The target was a DsrE family protein from Neptunomonas, possibly a single domain of it, with this sequence: MSLTPTKADKSILIIISKSAYQSPTIKEALDIALTCAAFEQVISVLLTDHSVLALLPNQSPLAIGQKAINKQLAALPMYDIESLYIESHAESHLAPHQSVIPNSLIYVDDKEIADLIRSHDIVLRF

Its site combined a helix, neighboring strands and adjoining loops into a hydrophobic patch bordered by charged side chains.

The starting design was a three-helix minibinder of 84 residues: SGRRLAEVLFALAARLFARLARIAAERGLPEADAVIRLYREVNAAYVREYRGLDDEDDLRELARRHRDAFAAIAALLLEVLGRQ

Computed backbone of the complex, before any changes:
């Protein structure tokens, strides 16, 4: 075997834009985040657009895989993904529910999102 | 146990690469094929080495080397999926 593993840690920003009502991609993105963090990658998660709906309580059964999504979100802090970045337009919708949301939320505007993108080695969009 | 640790890491790596391979195929990214082939070759080498070990310290060292190797290969695949 000729592969020599590199020791360079990559920082990875995972951007999720679709709701569980649109596609299963949020569940897939969170699985990638948790699995990469288990391999000691540095992970940040940003929710934009309709994906922020996943944080609201009392989801319809039509939300694809929401039960698993809830468990994944709750697991993030144990993998050193202590906060979620949230597109700032969602603050008015999410803040009233903060007491039942297991994650610490950091609201970011367009400039801060551009800074997040610029500051990570790898950006994955879902 | 070192054997248990190695088995858990093999399972996690297989799950991650299967998911990334499916996403690369869905997005039409043939550049990922070479990285996925590399993963399979490296995994087969580690499985062969794992079968020859019984010592707990050797198994733990294999698990650590395996983790580091798969993290490096995963980073290559993630770069294909991520930055254009």
């Amino acid at each position: 075997m000729s592969l020599t593993p590199t020791k360079a840690d990559k920082s990875i920003l995972i951007i999720i834009s679709k709701s569980a009502y649109q596609s299963p991609t949020i569940k897939e993105a969170l699985d990638i985040a948790l699995t990469c963090a288990a391999f000691e990658q540095v992970i940040s998660v940003l929710l934009t657009d309709h994906s922020v709906l996943a944080l609201l309580p009392n989801q319809s059964p039509l939300a694809i895989g929401q039960k698993a999504i809830n468990k994944q979100l709750a697991a993030l802090p144990m993998y050193d993904i202590e906060s979620l970045y949230i597109e700032s337009h969602a603050e008015s919708h999410l803040a009233p529910h903060q007491s039942v949301i297991p994650n610490s939320l950091i609201y970011v505007d367009d400039k801060e999102i551009a800074d997040l993108i610029r500051s990570h080695d790898i950006v994955l969009r879902f | 146990s070192g054997r248990r640790l190695a088995e858990v890491l093999f399972a996690l790596a297989a799950r991650l690469f299967a998911r990334l391979a499916r996403i690369a195929a869905e997005r039409g990214l043939p550049e990922a094929d070479a990285v996925i082939r590399l993963y399979r070759e490296v995994n087969a080498a580690y499985v062969r080495e794992y079968r020859g070990l019984d010592d707990e310290d050797d198994l733990r060292e294999l698990a650590r080397r395996h983790r580091d190797a798969f993290a490096a290969i995963a980073a290559l695949l993630l770069e294909v999926l991520g930055r254009q």

On the target, the helix presented Ile32, Thr35, Cys36, Ala38 and Phe39, along with the acidic Glu28 and Asp31. The strands supplied Ile12 and the stretch from Ile122 to Phe126, and the loops added Lys10, Glu40 and Gln41. The binder met this surface mainly with helices 1 and 3.

All the complexes were modeled, and every binding outcome is a prediction drawn from them, not a measurement. Each mutant of the binder was compared with its parent, the best design up to that point.

With Arg27Phe, the predicted association of the binder with the target seemed to deteriorate. In helix 1, the arginine had hydrogen-bonded to the backbone of target Arg125. A phenyl ring cannot make that bond, which may explain the loss, although the mutant could not be placed reliably on the target. Arg27 stayed.

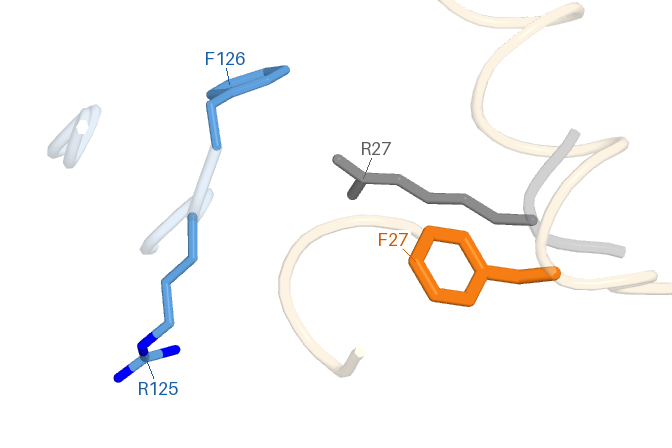
Arg27Phe is shown with the old side chain in gray, the new one in orange, and target Arg125 and Phe126 in blue. Here and below, any dashes link polar atoms that lie close in one sampled model; some don't hold up in repeat predictions, and the text doesn't count them.

When Ala69Leu was introduced, the modeled complex was about as tight as before. The helix 3 alanine had only grazed target Leu3, and leucine found no lasting partner, so its added hydrophobic surface apparently went unused. The parent was kept.

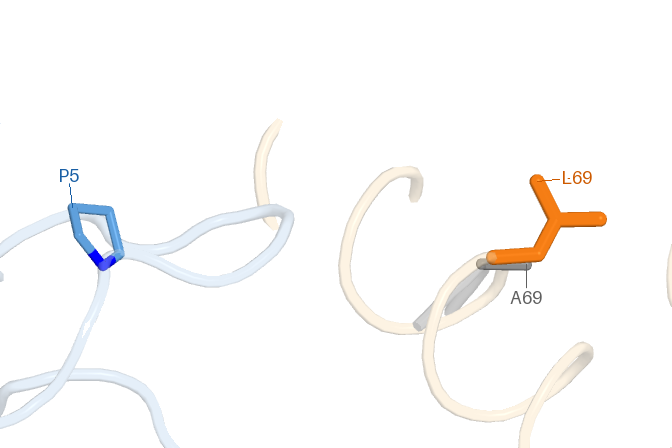
Ala69Leu is shown with target Pro5.

The predicted affinity of the Leu9Val mutant, set against the parent, came out roughly even. Both side chains brushed target Phe39 from helix 1, and so light a contact probably had little to lose from shortening. Binder Ala13 gained packing against the same ring without evident benefit, and Leu9 was retained.

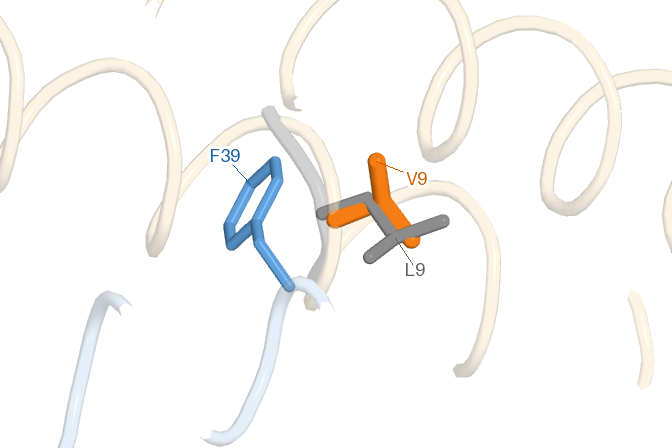
Leu9Val is shown with target Phe39.

After Ala13Val, the binder was predicted to hold the target more loosely than the parent did. The helix 1 alanine had lightly touched target Phe39. A branched valine may have crowded that ring or suited the helix less well, but the mutant's placement was too uncertain to tell. It was set aside.

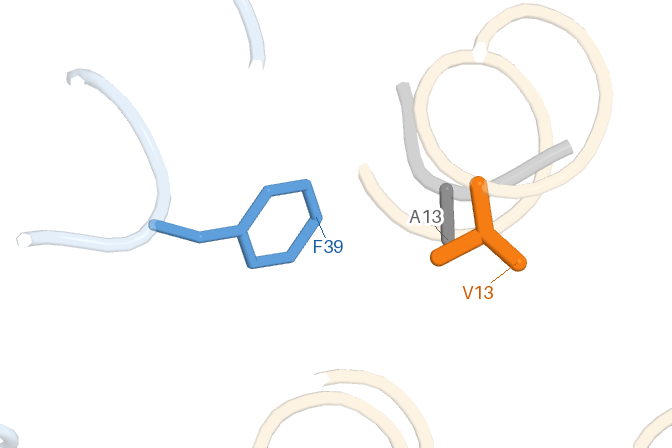
Ala13Val is shown with target Phe39.

With Arg83Ile, the binder was expected to bind the target less avidly. This arginine, near the end of helix 3, had made no persistent contact with the target, and the mutant had no dependable bound arrangement. The contacts therefore did not explain the result, and the parent stood.

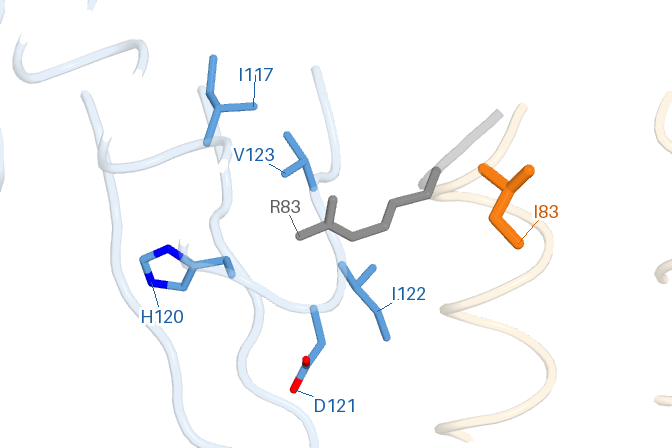
Arg83Ile is shown with target Ile117 and His120 through Val123.

Once Ala71Gly was made, binding was expected to increase relative to the parent. The helix 3 alanine had skimmed target Phe39 and Gln41, whereas glycine formed a backbone hydrogen bond to Gln41. Binder Ala13 and His66 also settled against target Phe39, while binder Asp68 came near the similarly charged target Glu40. Glycine usually costs a helix some stability, but removing the methyl group plausibly allowed a closer approach here. This mutant became the parent.

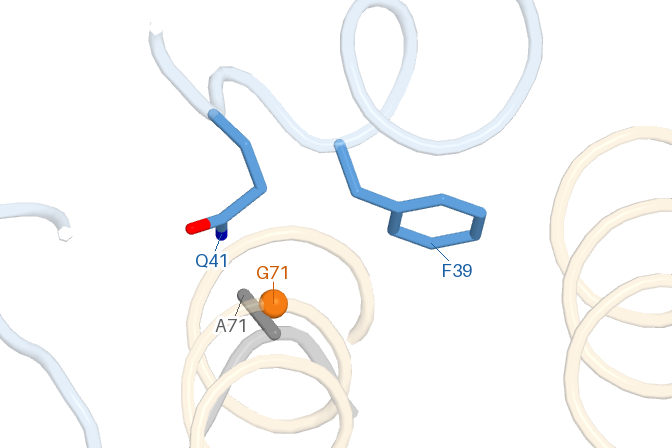
Ala71Gly is shown with target Phe39 and Gln41.

With Arg19Val, the modeled association seemed to weaken. From helix 1, arginine had lain against target Glu28, Asp31 and Ile32 and formed salt bridges with both acids. Valine kept only the Ile32 contact, and binder Leu78 lost its packing against target Ile12. This acidic edge appeared to reward both reach and positive charge, so Arg19 remained.

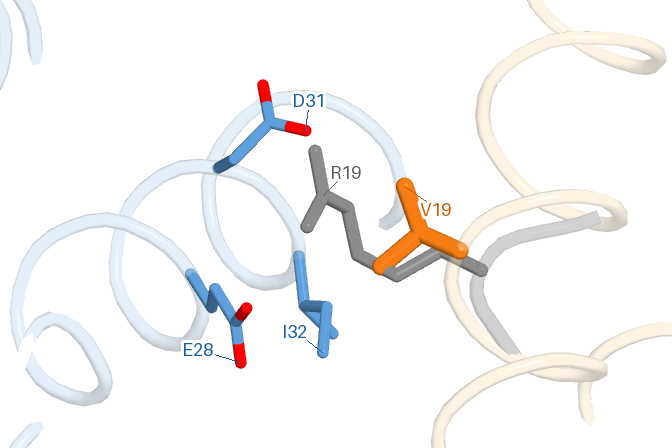
Arg19Val is shown with target Glu28, Asp31 and Ile32.

When Ala69Ser was introduced, the predicted strength of the complex was essentially no different. The faint touch on target Leu3 disappeared, as did the packing of binder Leu78 against target Ile12. Since neither polar serine nor hydrophobic leucine mattered much, this helix 3 position probably lay outside the working interface. The parent was unchanged.

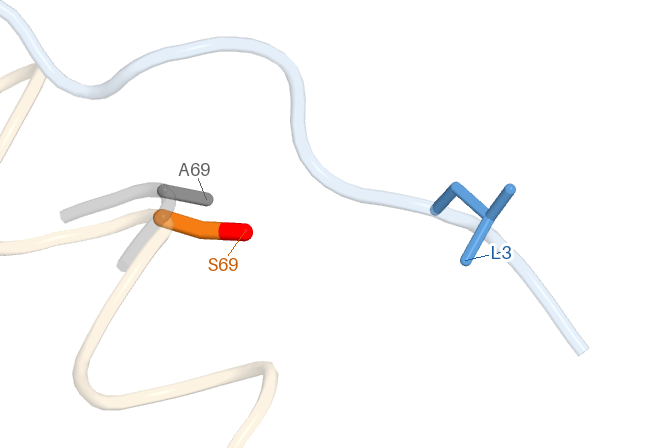
Ala69Ser is shown with target Leu3.

The computed affinity of Arg27Phe, now set against the parent carrying Gly71, came out far behind. Again the mutation removed the side chain that hydrogen-bonded to the backbone of target Arg125, and again no trustworthy placement emerged. A loss in both backgrounds suggested that this bond helped anchor helix 1. The arginine was kept.

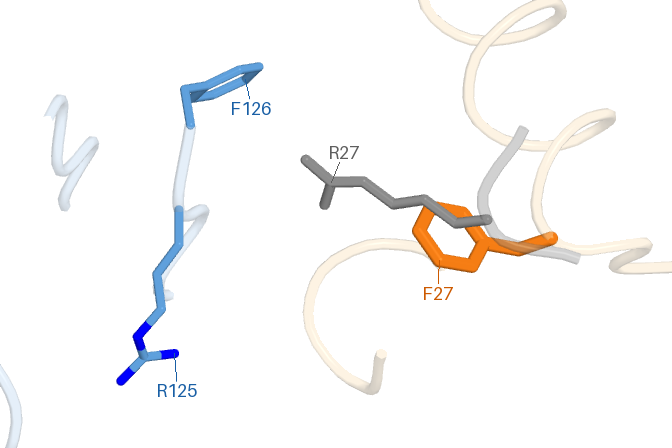
Arg27Phe is shown with target Arg125 and Phe126.

After Phe70Ile, the binder was predicted to hold the target more tightly than the parent did. Both residues packed against target Phe39 from helix 3. Elsewhere, binder His66 lost its contact with that ring, and binder Arg19 lost its salt bridge to target Glu28. The smaller aliphatic side chain may have fitted Phe39 better, though the contacts alone did not account for the gain. Ile70 was carried forward with Gly71.

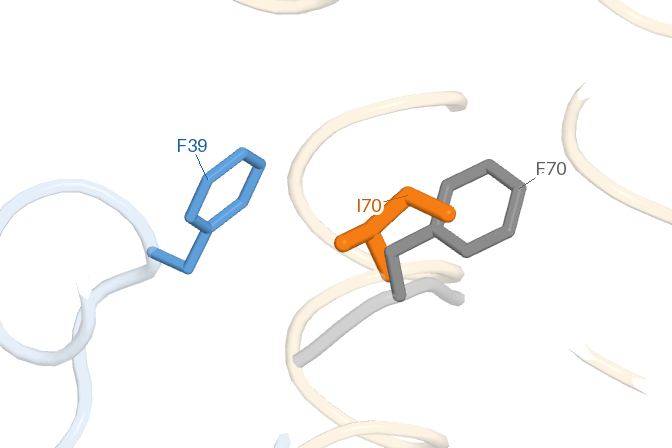
Phe70Ile is shown with target Phe39.

With Leu16Ile, the binder was expected to bind far less avidly. In helix 1, leucine had rested on target Thr35 and Cys36; isoleucine kept both and added target Ile32, so lost contacts were not the explanation. Branching next to the backbone may have strained the helix or the fit, a reminder that touching more residues need not mean packing better. Leu16 stayed.

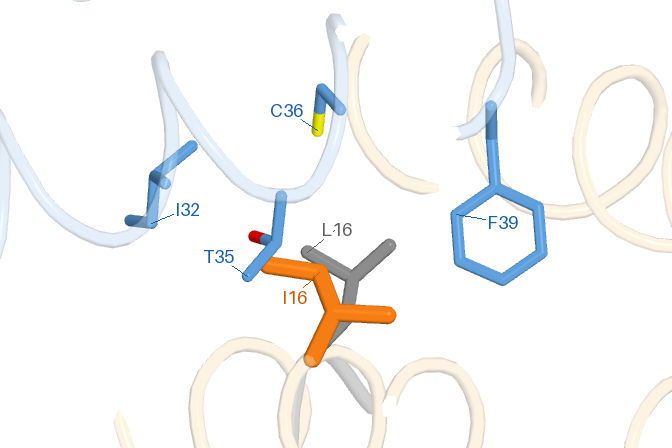
Leu16Ile is shown with target Ile32, Thr35, Cys36 and Phe39.

Once Leu78Trp was made, binding was expected to fall sharply relative to the parent. The helix 3 leucine had nestled among target Ile12, Cys36 and Ile122. Tryptophan kept these partners and reached target Leu124, but binder Glu79 lost its packing against Ile122. The indole was probably too bulky for this space between the target's helix and strands, and the mutation was dropped.

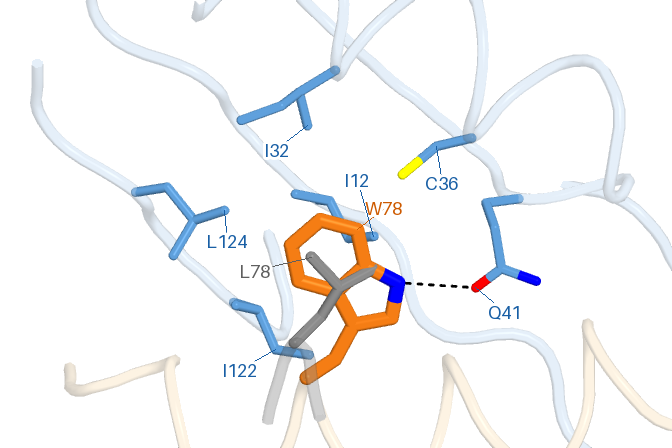
Leu78Trp is shown with target Ile12, Ile32, Cys36, Gln41, Ile122 and Leu124.

With Leu20His, the predicted association seemed to deteriorate greatly. Leucine had made a hydrophobic contact from helix 1 to target Ile32. Burying a polar imidazole there would likely be costly, though the mutant's position on the target was too uncertain to confirm this. The parent was retained.

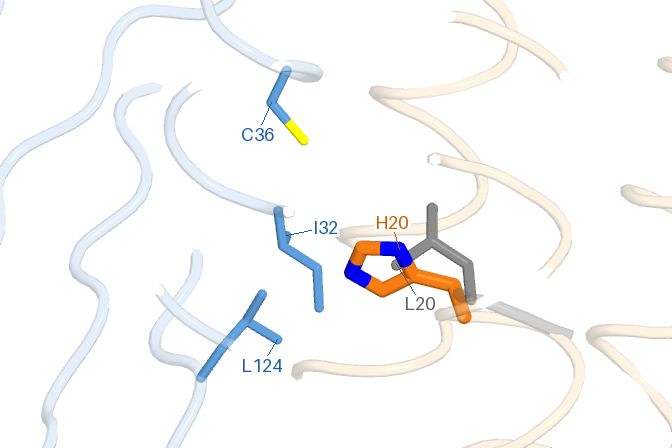
Leu20His, laid onto the parent's pose, is shown with target Ile32, Cys36 and Leu124.

When Arg67Phe was introduced, the modeled complex was weaker. Phenylalanine preserved the packing from helix 3 against target Phe39 and Glu40 but gave up the salt bridge to Glu40. Binder Leu78 also parted from target Ile122. Although binder Asp68 no longer sat close to Glu40, that relief apparently did not repay the losses. Arg67 was kept.

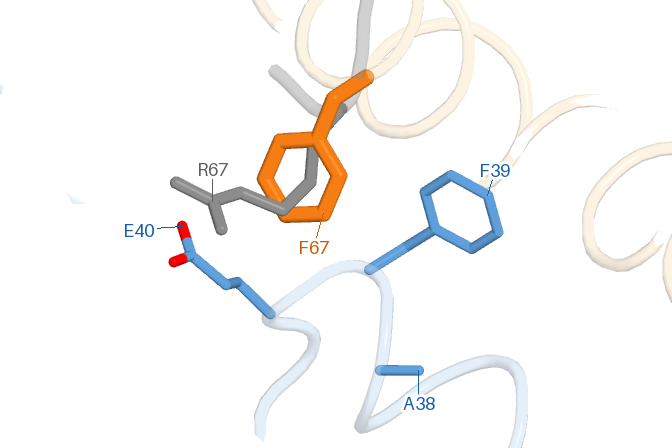
Arg67Phe is shown with target Ala38, Phe39 and Glu40.

The predicted affinity of the Leu81Phe mutant came out behind that of the parent. Late in helix 3, leucine had only just reached target Leu124, whereas phenylalanine packed against it. The added contact did not explain the decline; perhaps the ring was awkward to accommodate. The mutation was not adopted.

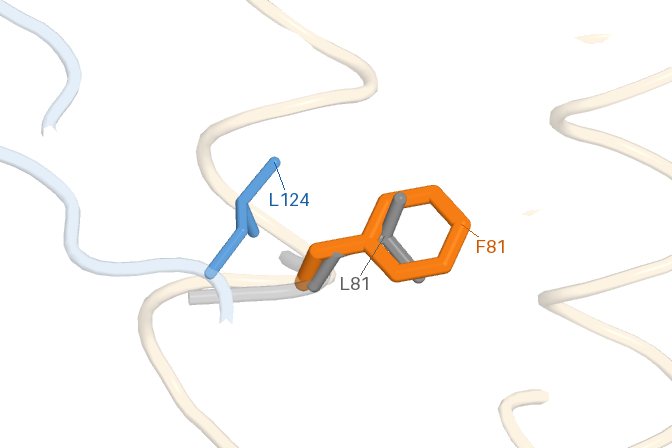
Leu81Phe is shown with target Leu124.

After Asp68Arg, the binder was predicted to grip the target more tightly than the parent did. The helix 3 aspartate had placed a negative charge beside target Glu40. Arginine made only glancing contact with that glutamate, so the gain probably came from ending the repulsion. Binder Arg19 regained its salt bridge to target Glu28, and binder Ile23 packed against the same residue. In exchange, binder Arg15 lost its salt bridge to target Asp31, and binder Leu78 its contact with target Ile122. This mutant became the parent.

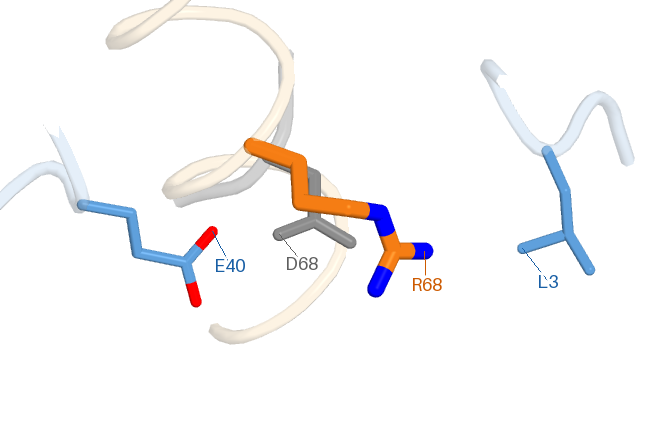
Asp68Arg is shown with target Leu3 and Glu40.

With Leu9Tyr, the binder was expected to bind much as before. In this parent, the helix 1 leucine packed against target Phe39. Tyrosine did so too and extended to target Ala38, while binder Arg67 lost its packing against target Glu40. These changes may have offset each other, and Leu9 stayed.

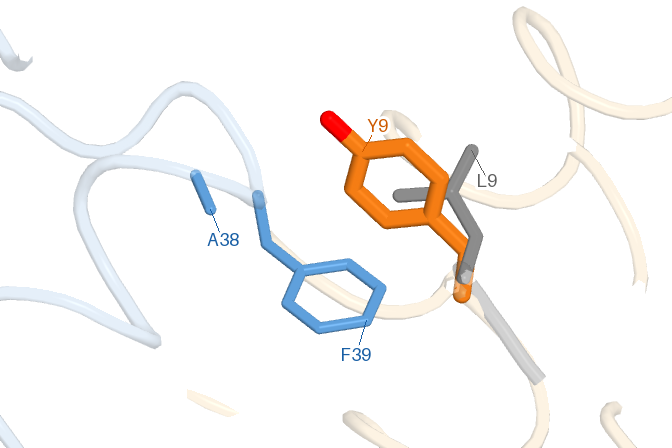
Leu9Tyr is shown with target Ala38 and Phe39.

The best design overall was Ala71Gly + Phe70Ile + Asp68Arg, which had a confidently modeled interface and was predicted to bind far better than the start: SGRRLAEVLFALAARLFARLARIAAERGLPEADAVIRLYREVNAAYVREYRGLDDEDDLRELARRHRRAIGAIAALLLEVLGRQ

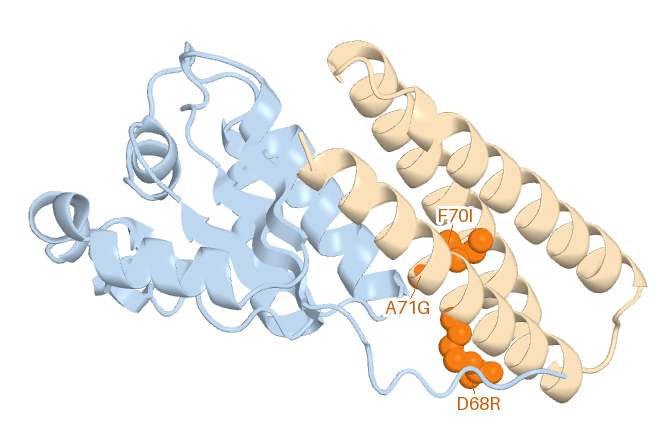
The whole final complex is shown with the target in pale blue, the binder in pale orange, and Ala71Gly + Phe70Ile + Asp68Arg marked by orange spheres.

Taken together, the predictions favored closely fitting aliphatic side chains over the target's hydrophobic patch. Binder Leu9, Leu12, Ala13 and Ile70 gathered around target Phe39, with alanine preferred to valine at 13 and isoleucine to phenylalanine at 70. Leucine was favored at binder position 16 against target Thr35 and Cys36, at 20 against target Ile32, and at 78 against target Ile12. Glycine suited binder position 71, where the backbone bonded to target Gln41.

Around that patch, the predictions favored complementary charge and hydrogen bonding: arginine at binder position 19 for target Glu28 and Asp31, at 67 and 68 near target Glu40, and at 27 for the backbone of target Arg125. Binder Arg22 and Glu79 also paired with target Glu28 and Lys10, respectively, but were never varied.

The predictions argued against an acid at binder position 68, hydrophobic replacements for the arginines at 19, 27 and 67, isoleucine at 16, histidine at 20, and bulky aromatics at 78 and 81. They also disfavored isoleucine at 83, for no evident reason, while binder positions 9 and 69 tolerated the substitutions tried.